Q: The target is the nucleoside diphosphate kinase regulator from Solimonas.

Target sequence: MSRALRPAPPLLIERGQYERLRAVALAALDALPELAGTLLDEIERATLVGADALPADVVALGRAVRYQDEASGAIRSVRVVLPHEADPATQRISVLTPVGAALIGLREAQRMPWTLNGETRVLSVLRVGELS

Starting binder: VEDLDDFERDLAILTYLPASWGILQAAKRERDPEGKRALVALYLRRRRQFRERLRGYDSEVRRQQQRNFRRFDREIRRLAQ

The two are predicted to dock like this:
């Protein structure tokens, strides 16, 4: 409950992507209220920047991101995408998931609490952008 | 220590549901008849993949996912007419 006030890192979102994310979340409120509400809460606290002002190390739609689940130590590489673009076989996860909503707008080295089925975990952003 | 299979399973289920919803919304908005048919086909392909994935789950989980998809499946059938 109180973690949202204390640990939430600043978010950066490009203005056009913000509009798409907001439209998706509002459209999903009836069918997927918890996922949509989580996404709305995150994007509405973000600082919006212009297209040329989004740093390359910020998680954004379509960018590769490597993150660590600190509880298990597991490291995963994904792309956060819009819901219709999601494909688990190619590591593309919807922004309308707990992990996708938690990742969007974070910068490299930031840590973010997130929750799945009542279990709270912390993810760490290790790298944003193409990984080699 | 939580079983990683259960955690990953729950995350996978949450991936398919919003993805299917998203494909349905895209199909509803698509004005090109060929594009709309392609999106309906994509929805049905993902739905089959999910049903196949669910075969390893107990019947209560499968029934809950069938309930979660009932409205979406009905709407996609309307678009396919």

A: All structures and binding effects discussed here are computed predictions, not measurements.

Q: What do E2Q, D10E and T15F do to the starting binder?

A: The predicted effect is positive, making this mutant the running best. The binder's Thr15 touches only the target's Pro88, whereas Phe15 also covers Ala86 and Asp87. The longer Glu10 keeps the contact with target Leu116 and the hydrogen bond to Asn117, and now rests against Asn117 too. Binder position 2 makes no lasting contact either way, and binder Tyr16 loses its packing with target Pro88. The broader aromatic contact plausibly helps, but no substitution is isolated.

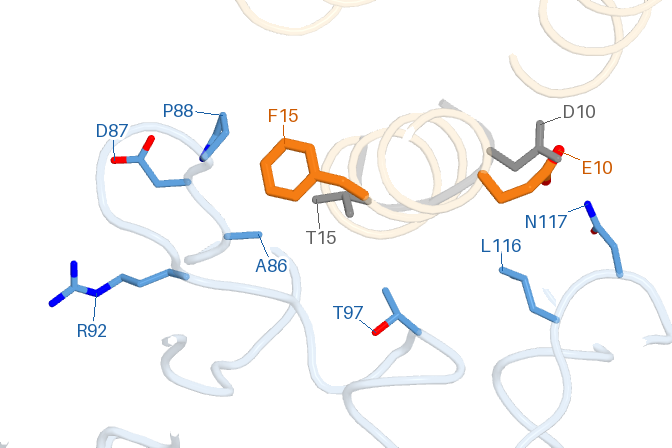
T15F and D10E near target Ala86, Asp87, Pro88, Leu116 and Asn117, with old side chains gray, new ones orange and target residues blue. Here and below, any dashes link polar atoms that lie close in one sampled model; the text follows the consensus of the predictions, so the two can differ.

Q: What about adding F15Y, L17V and P18L?

A: Computed binding goes down sharply. In the running best, these first-helix residues meet the target's Ala86 to Pro88 loop, its Leu32, and its Leu35 and Leu96, respectively. The mutant cannot be placed reliably, so there are no new contacts to show which change is responsible.

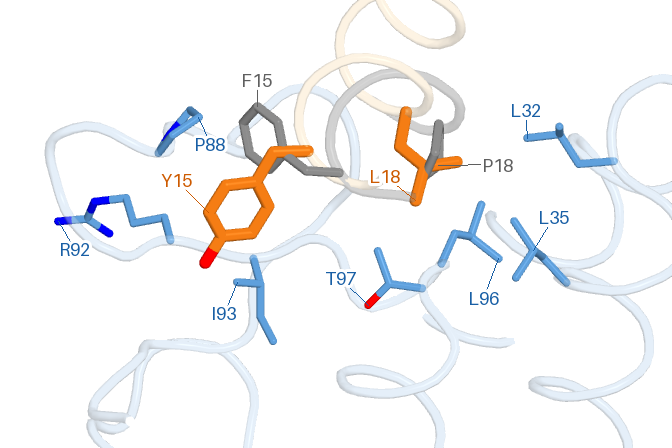
P18L and F15Y beside target Leu35, Pro88 and Leu96.

Q: And F15D, L17A and R71K?

A: They are predicted to impair binding severely, leaving no dependable bound arrangement. Aspartate would put a negative charge near target Asp87, and alanine offers target Leu32 less hydrophobic surface. Lysine keeps the charge that binder Arg71 pairs with target Asp30, so the first two seem likelier causes.

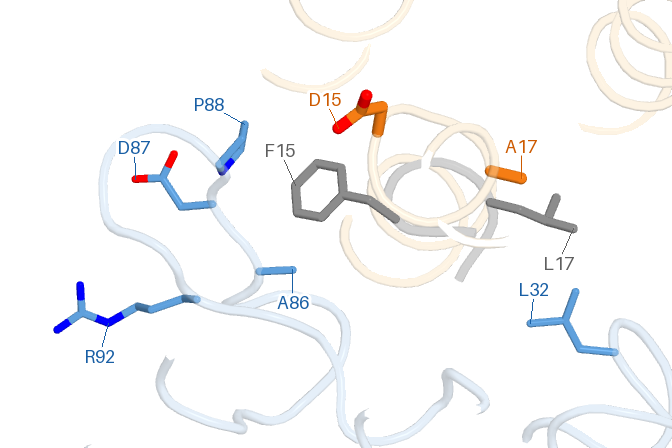
F15D and L17A, overlaid on the earlier design's pose, near target Leu32, Asp87 and Pro88.

Q: How does the mutant with E10A, R46L and R71L fare?

A: Its predicted effect is negative. Binder Ala10 still touches target Leu116 but loses Asn117. The leucines remove two salt bridges, from the binder's second-helix Arg46 to target Asp87 and from its third-helix Arg71 to target Asp30. Any of these polar losses could contribute.

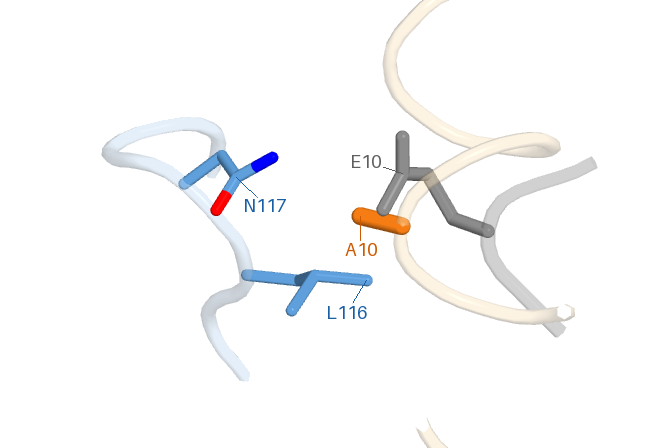
E10A beside target Leu116 and Asn117.

Q: What happens with E8A, L11M and L14K?

A: Computed binding goes down a long way, and the binder shifts. Its Ala8 loses the salt bridge to target Arg76, Met11 finds no stable contact, and Phe7 leaves target Trp114. Binder Leu14 sits against the target's Leu35 and Pro98, but Lys14 only grazes Thr97 and Asn117, suggesting that a charge suits that nonpolar patch poorly.

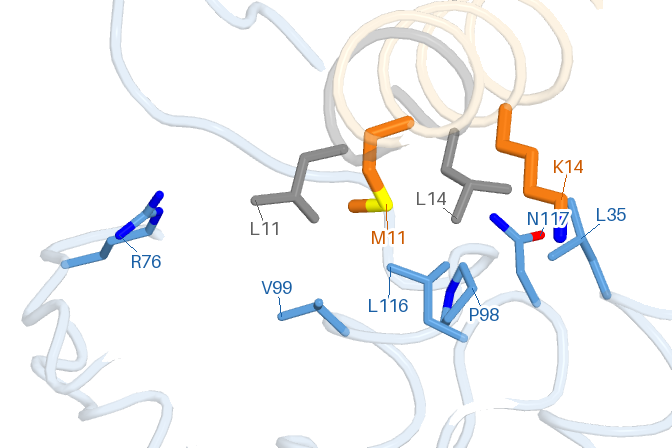
L14K and L11M among target Leu35, Arg76, Pro98, Val99 and Asn117.

Q: What do F7H, W21Y and F72M give?

A: A strongly negative predicted effect, with no trustworthy placement. In the running best, Trp21 spans the target's Ala27, Ala28, Leu32, Pro83 and Leu96. Binder Phe7 lies against target Asp69, Trp114, Leu116 and Arg121, and binder Phe72 against target Ala31. Smaller, more polar rings may cover these surfaces poorly, though the three effects cannot be separated.

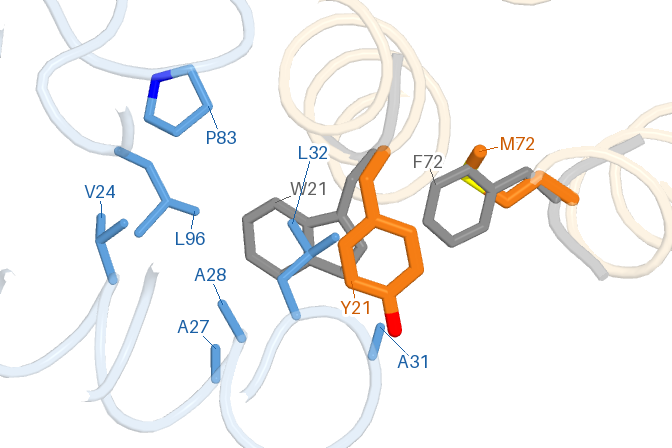
W21Y and F72M, overlaid on the earlier design's pose, near target Ala27, Ala28, Ala31, Leu32 and Leu96.

Q: And I23E alone?

A: It is predicted to impair binding greatly. The binder's Ile23 leans on target His84, and with glutamate there the complex has no well-defined structure. This spot apparently needs nonpolar contact, perhaps because partly burying a carboxylate is costly.

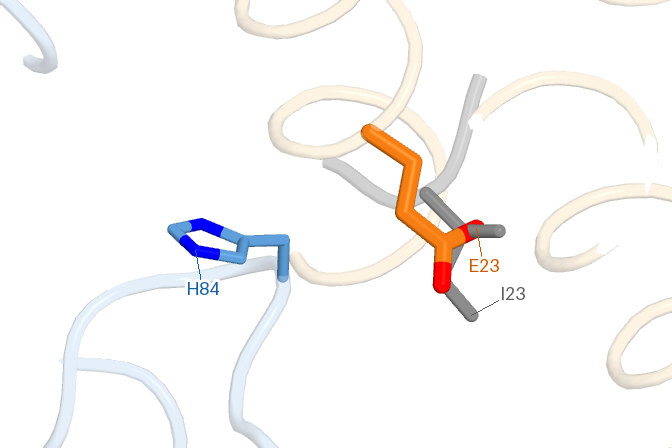
I23E next to target His84.

Q: What follows from E8D, Y16V and R46H?

A: Computed binding goes down steeply. Binder Asp8 keeps the salt bridge to target Arg76, and Val16 gives up only a faint touch on target Pro88. His46, however, loses the salt bridge to target Asp87, while binder Phe15 comes away from Ala86 and Asp87. A loosened hold on that target loop is a reasonable explanation.

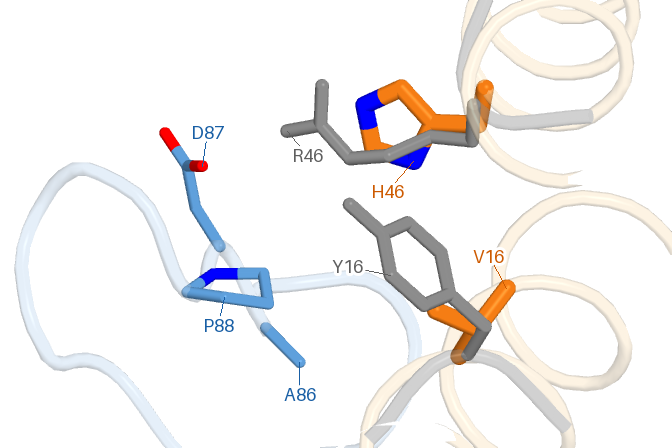
R46H and Y16V near target Ala86, Asp87 and Pro88.

Q: How about F7E, L14T and P18I?

A: The predicted effect is strongly negative, and the binder's position becomes uncertain. Glutamate would bring like charge toward target Asp69, threonine offers less nonpolar surface to target Leu35 and Pro98, and branched isoleucine may crowd target Leu35 and Leu96, where binder Pro18 sits. These are inferences from the old contacts alone.

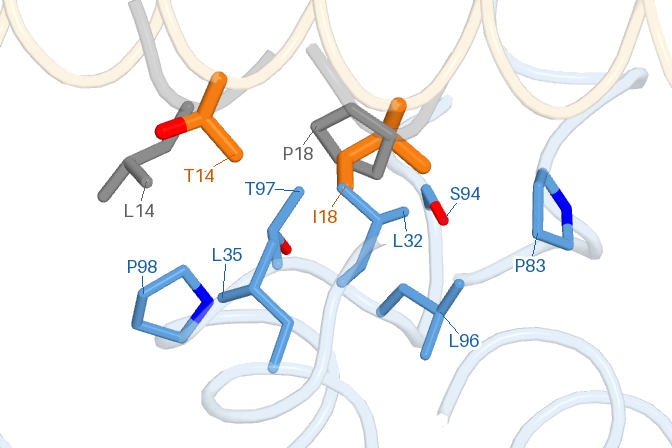
P18I and L14T among target Leu35, Leu96 and Pro98.

Q: What does P18M do by itself?

A: Computed binding goes down drastically, and no reliable complex emerges. The binder's compact Pro18 fits against target Leu35 and Leu96. Methionine is nonpolar too, so size is the likely problem, consistent with the mutants carrying leucine or isoleucine here.

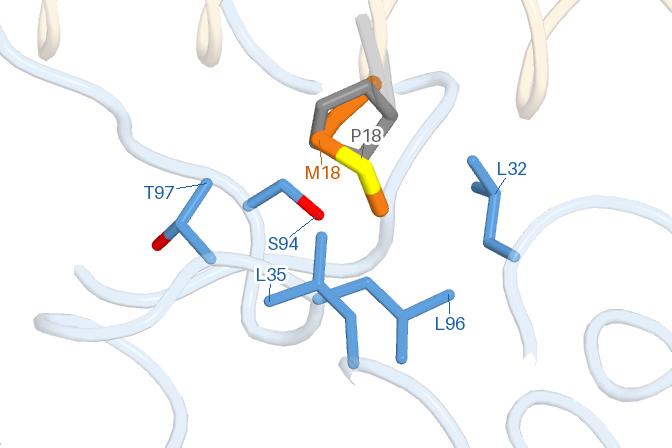
P18M near target Leu32, Leu35 and Leu96.

Q: And P18A?

A: This substitution is predicted to improve binding, and it joins the running best. Binder Ala18 keeps target Leu96 but lets go of Leu35. Elsewhere, binder Leu11 gains target Trp114 and binder Phe15 gains target Ile93. Alanine is small and, unlike proline, can donate a backbone hydrogen bond, so it may let the first helix settle better along the target.

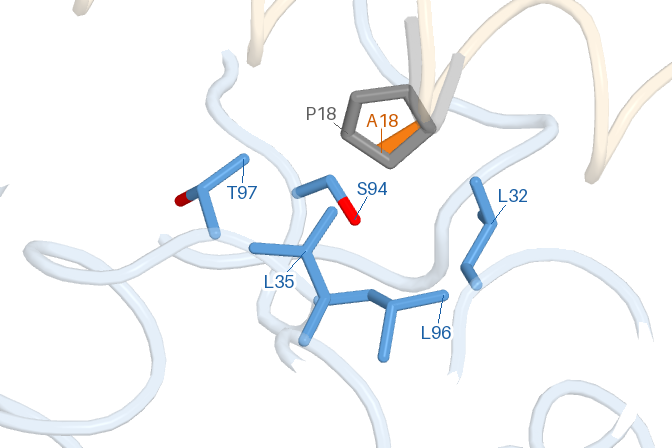
P18A near target Leu32, Leu35 and Leu96.

Q: From there, what do F7I, A12V and R51K do?

A: Computed binding goes up, and all three are carried forward. Like the phenylalanine before it, binder Ile7 contacts target Trp114, Leu116 and Arg121, and it adds Glu119. Binder Asp5 gains a salt bridge to target Arg121, and binder Leu11 gains target Pro98 and Val99, although Glu10 stops resting on target Asn117. Binder positions 12 and 51 have no persistent target contact before or after, which points toward F7I without proving it.

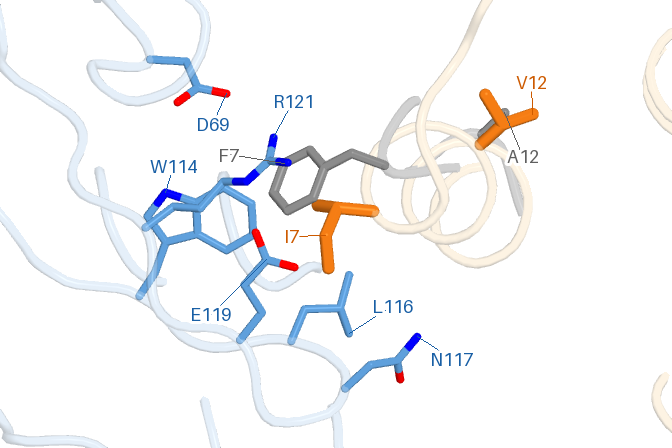
F7I and A12V with target Trp114, Leu116, Glu119 and Arg121.

Q: What about A26L, R47M and R55A?

A: Together they are predicted to impair binding. Binder Leu26 meets target His84 as alanine does, and positions 47 and 55 stay out of steady contact. Farther away, binder Asp5 loses target Arg121 and binder Ile7 loses target Trp114. The contacts at the substituted sites do not explain the result.

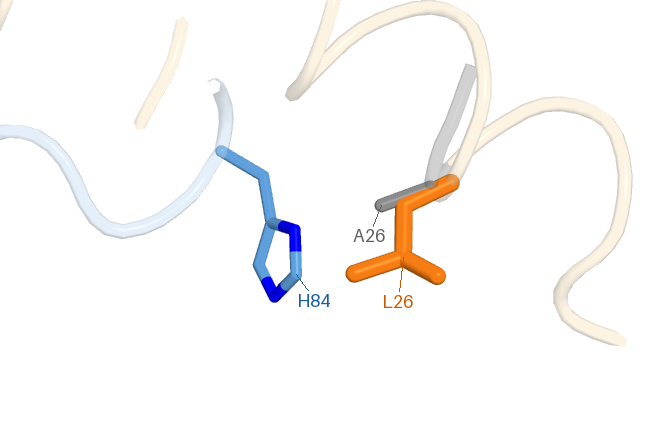
A26L next to target His84.

Q: How do L14P, A19L and I23L compare with the running best?

A: Their predicted effect is negative. Binder Leu19 sits more fully against target His84 and Ala86 than alanine does, and Leu23 retains His84. Binder Pro14 keeps target Leu35 and Pro98 but loses Leu116. The binder's Asp5 salt bridge also disappears, as do Ile7's contacts with target Trp114 and Glu119. Proline may distort the first helix, though its effect is not isolated.

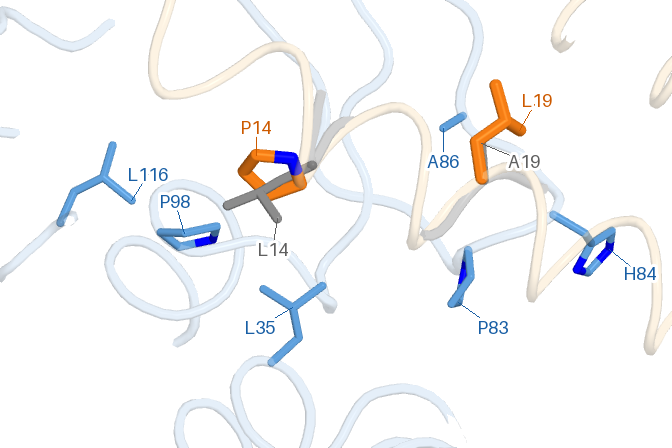
L14P and A19L among target Leu35, His84, Ala86, Pro98 and Leu116.

Q: What if E10D restores the starting aspartate?

A: Computed binding is essentially unchanged, so the running best keeps Glu10. Both residues touch target Leu116. Binder Asp10 adds a hydrogen bond to target Asn117, and binder Arg46 gains target Pro88. Against that, binder Asp5 loses its salt bridge and Ile7 loses target Trp114 and Glu119. The gains and losses may cancel.

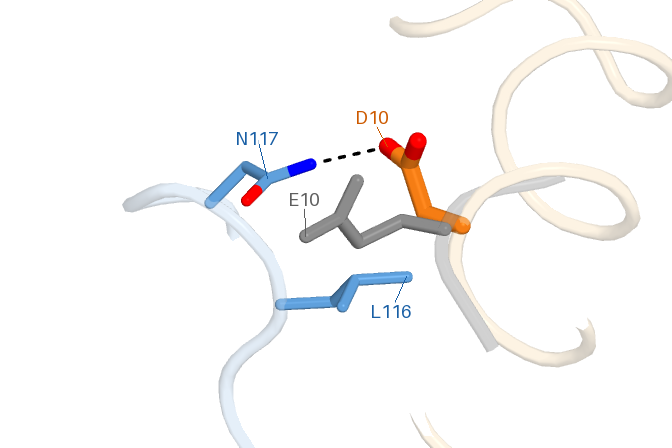
E10D beside target Leu116 and Asn117.

Q: And R71I?

A: The predicted effect is about neutral, and the binder keeps Arg71. Isoleucine removes the salt bridge to target Asp30 and makes no lasting contact instead. That bridge seems to add little, which suggests that the earlier mutant containing R71L suffers more from E10A or R46L.

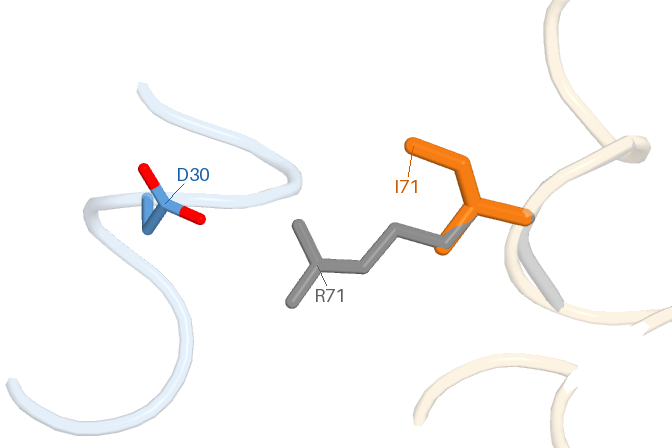
R71I near target Asp30.

Q: What comes of E10D, F15H and L42F?

A: They are predicted to impair binding substantially. Binder His15 holds on to target Pro88 and Ile93 but loses Ala86 and Asp87, while position 42 only brushes target His84 either way. As with E10D alone, the hydrogen bond to target Asn117 returns and binder Asp5 and Ile7 lose contacts. Since that substitution is about neutral by itself, the smaller, more polar ring at 15 is the leading suspect, though L42F may contribute.

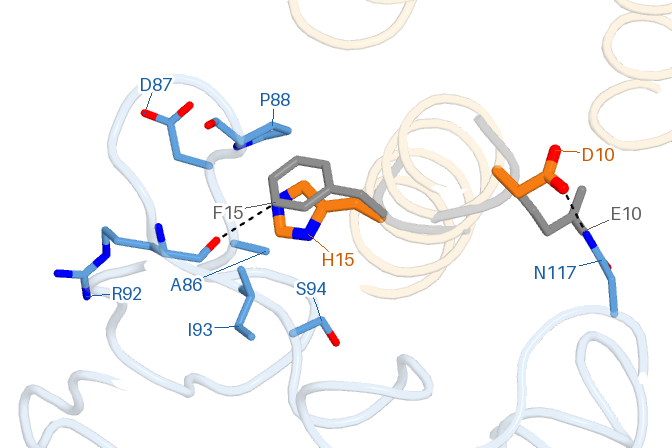
F15H and E10D near target Ala86, Asp87, Pro88, Ile93 and Asn117.

Q: Which design is best overall?

A: The one carrying E2Q, F7I, D10E, A12V, T15F, P18A and R51K. Its predicted binding is far better than the starting binder's, and its interface is modelled with confidence.

Final binder: VQDLDDIERELVILFYLAASWGILQAAKRERDPEGKRALVALYLRRRRQFKERLRGYDSEVRRQQQRNFRRFDREIRRLAQ

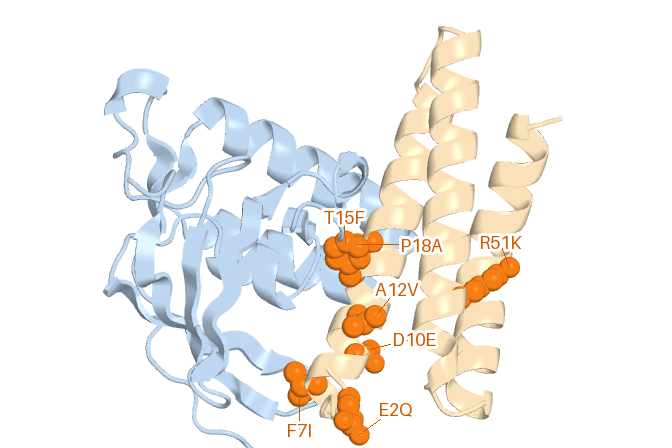
The whole final complex, with the target pale blue, the binder pale orange and side chains that differ from the start as orange spheres.

Q: What does this target want from a binder?

A: The predictions favor a first helix with a long hydrophobic face. Binder Ile7, Leu11 and Leu14 cover the target's Trp114, Leu116 and Pro98 region, while binder Leu17 and Trp21 meet the patch around target Leu32. Phenylalanine suits position 15, against the target's Ala86 to Pro88 loop. Single substitutions give the clearest lessons: a small residue, preferably alanine, at 18 beside target Leu96, and a nonpolar one at 23 beside target His84.

Around that face, the favored design pairs its Arg46 with target Asp87, its Glu8 with target Arg76 and its Asp5 with target Arg121. Either acidic residue serves at binder position 10, and the Arg71 salt bridge appears dispensable.

The predictions argue against bulk at binder position 18 and glutamate at 23. With less certainty, because those substitutions come in groups, they also disfavor polar or charged residues at 7, 14 and 15, proline at 14, and replacing Trp21 or Arg46.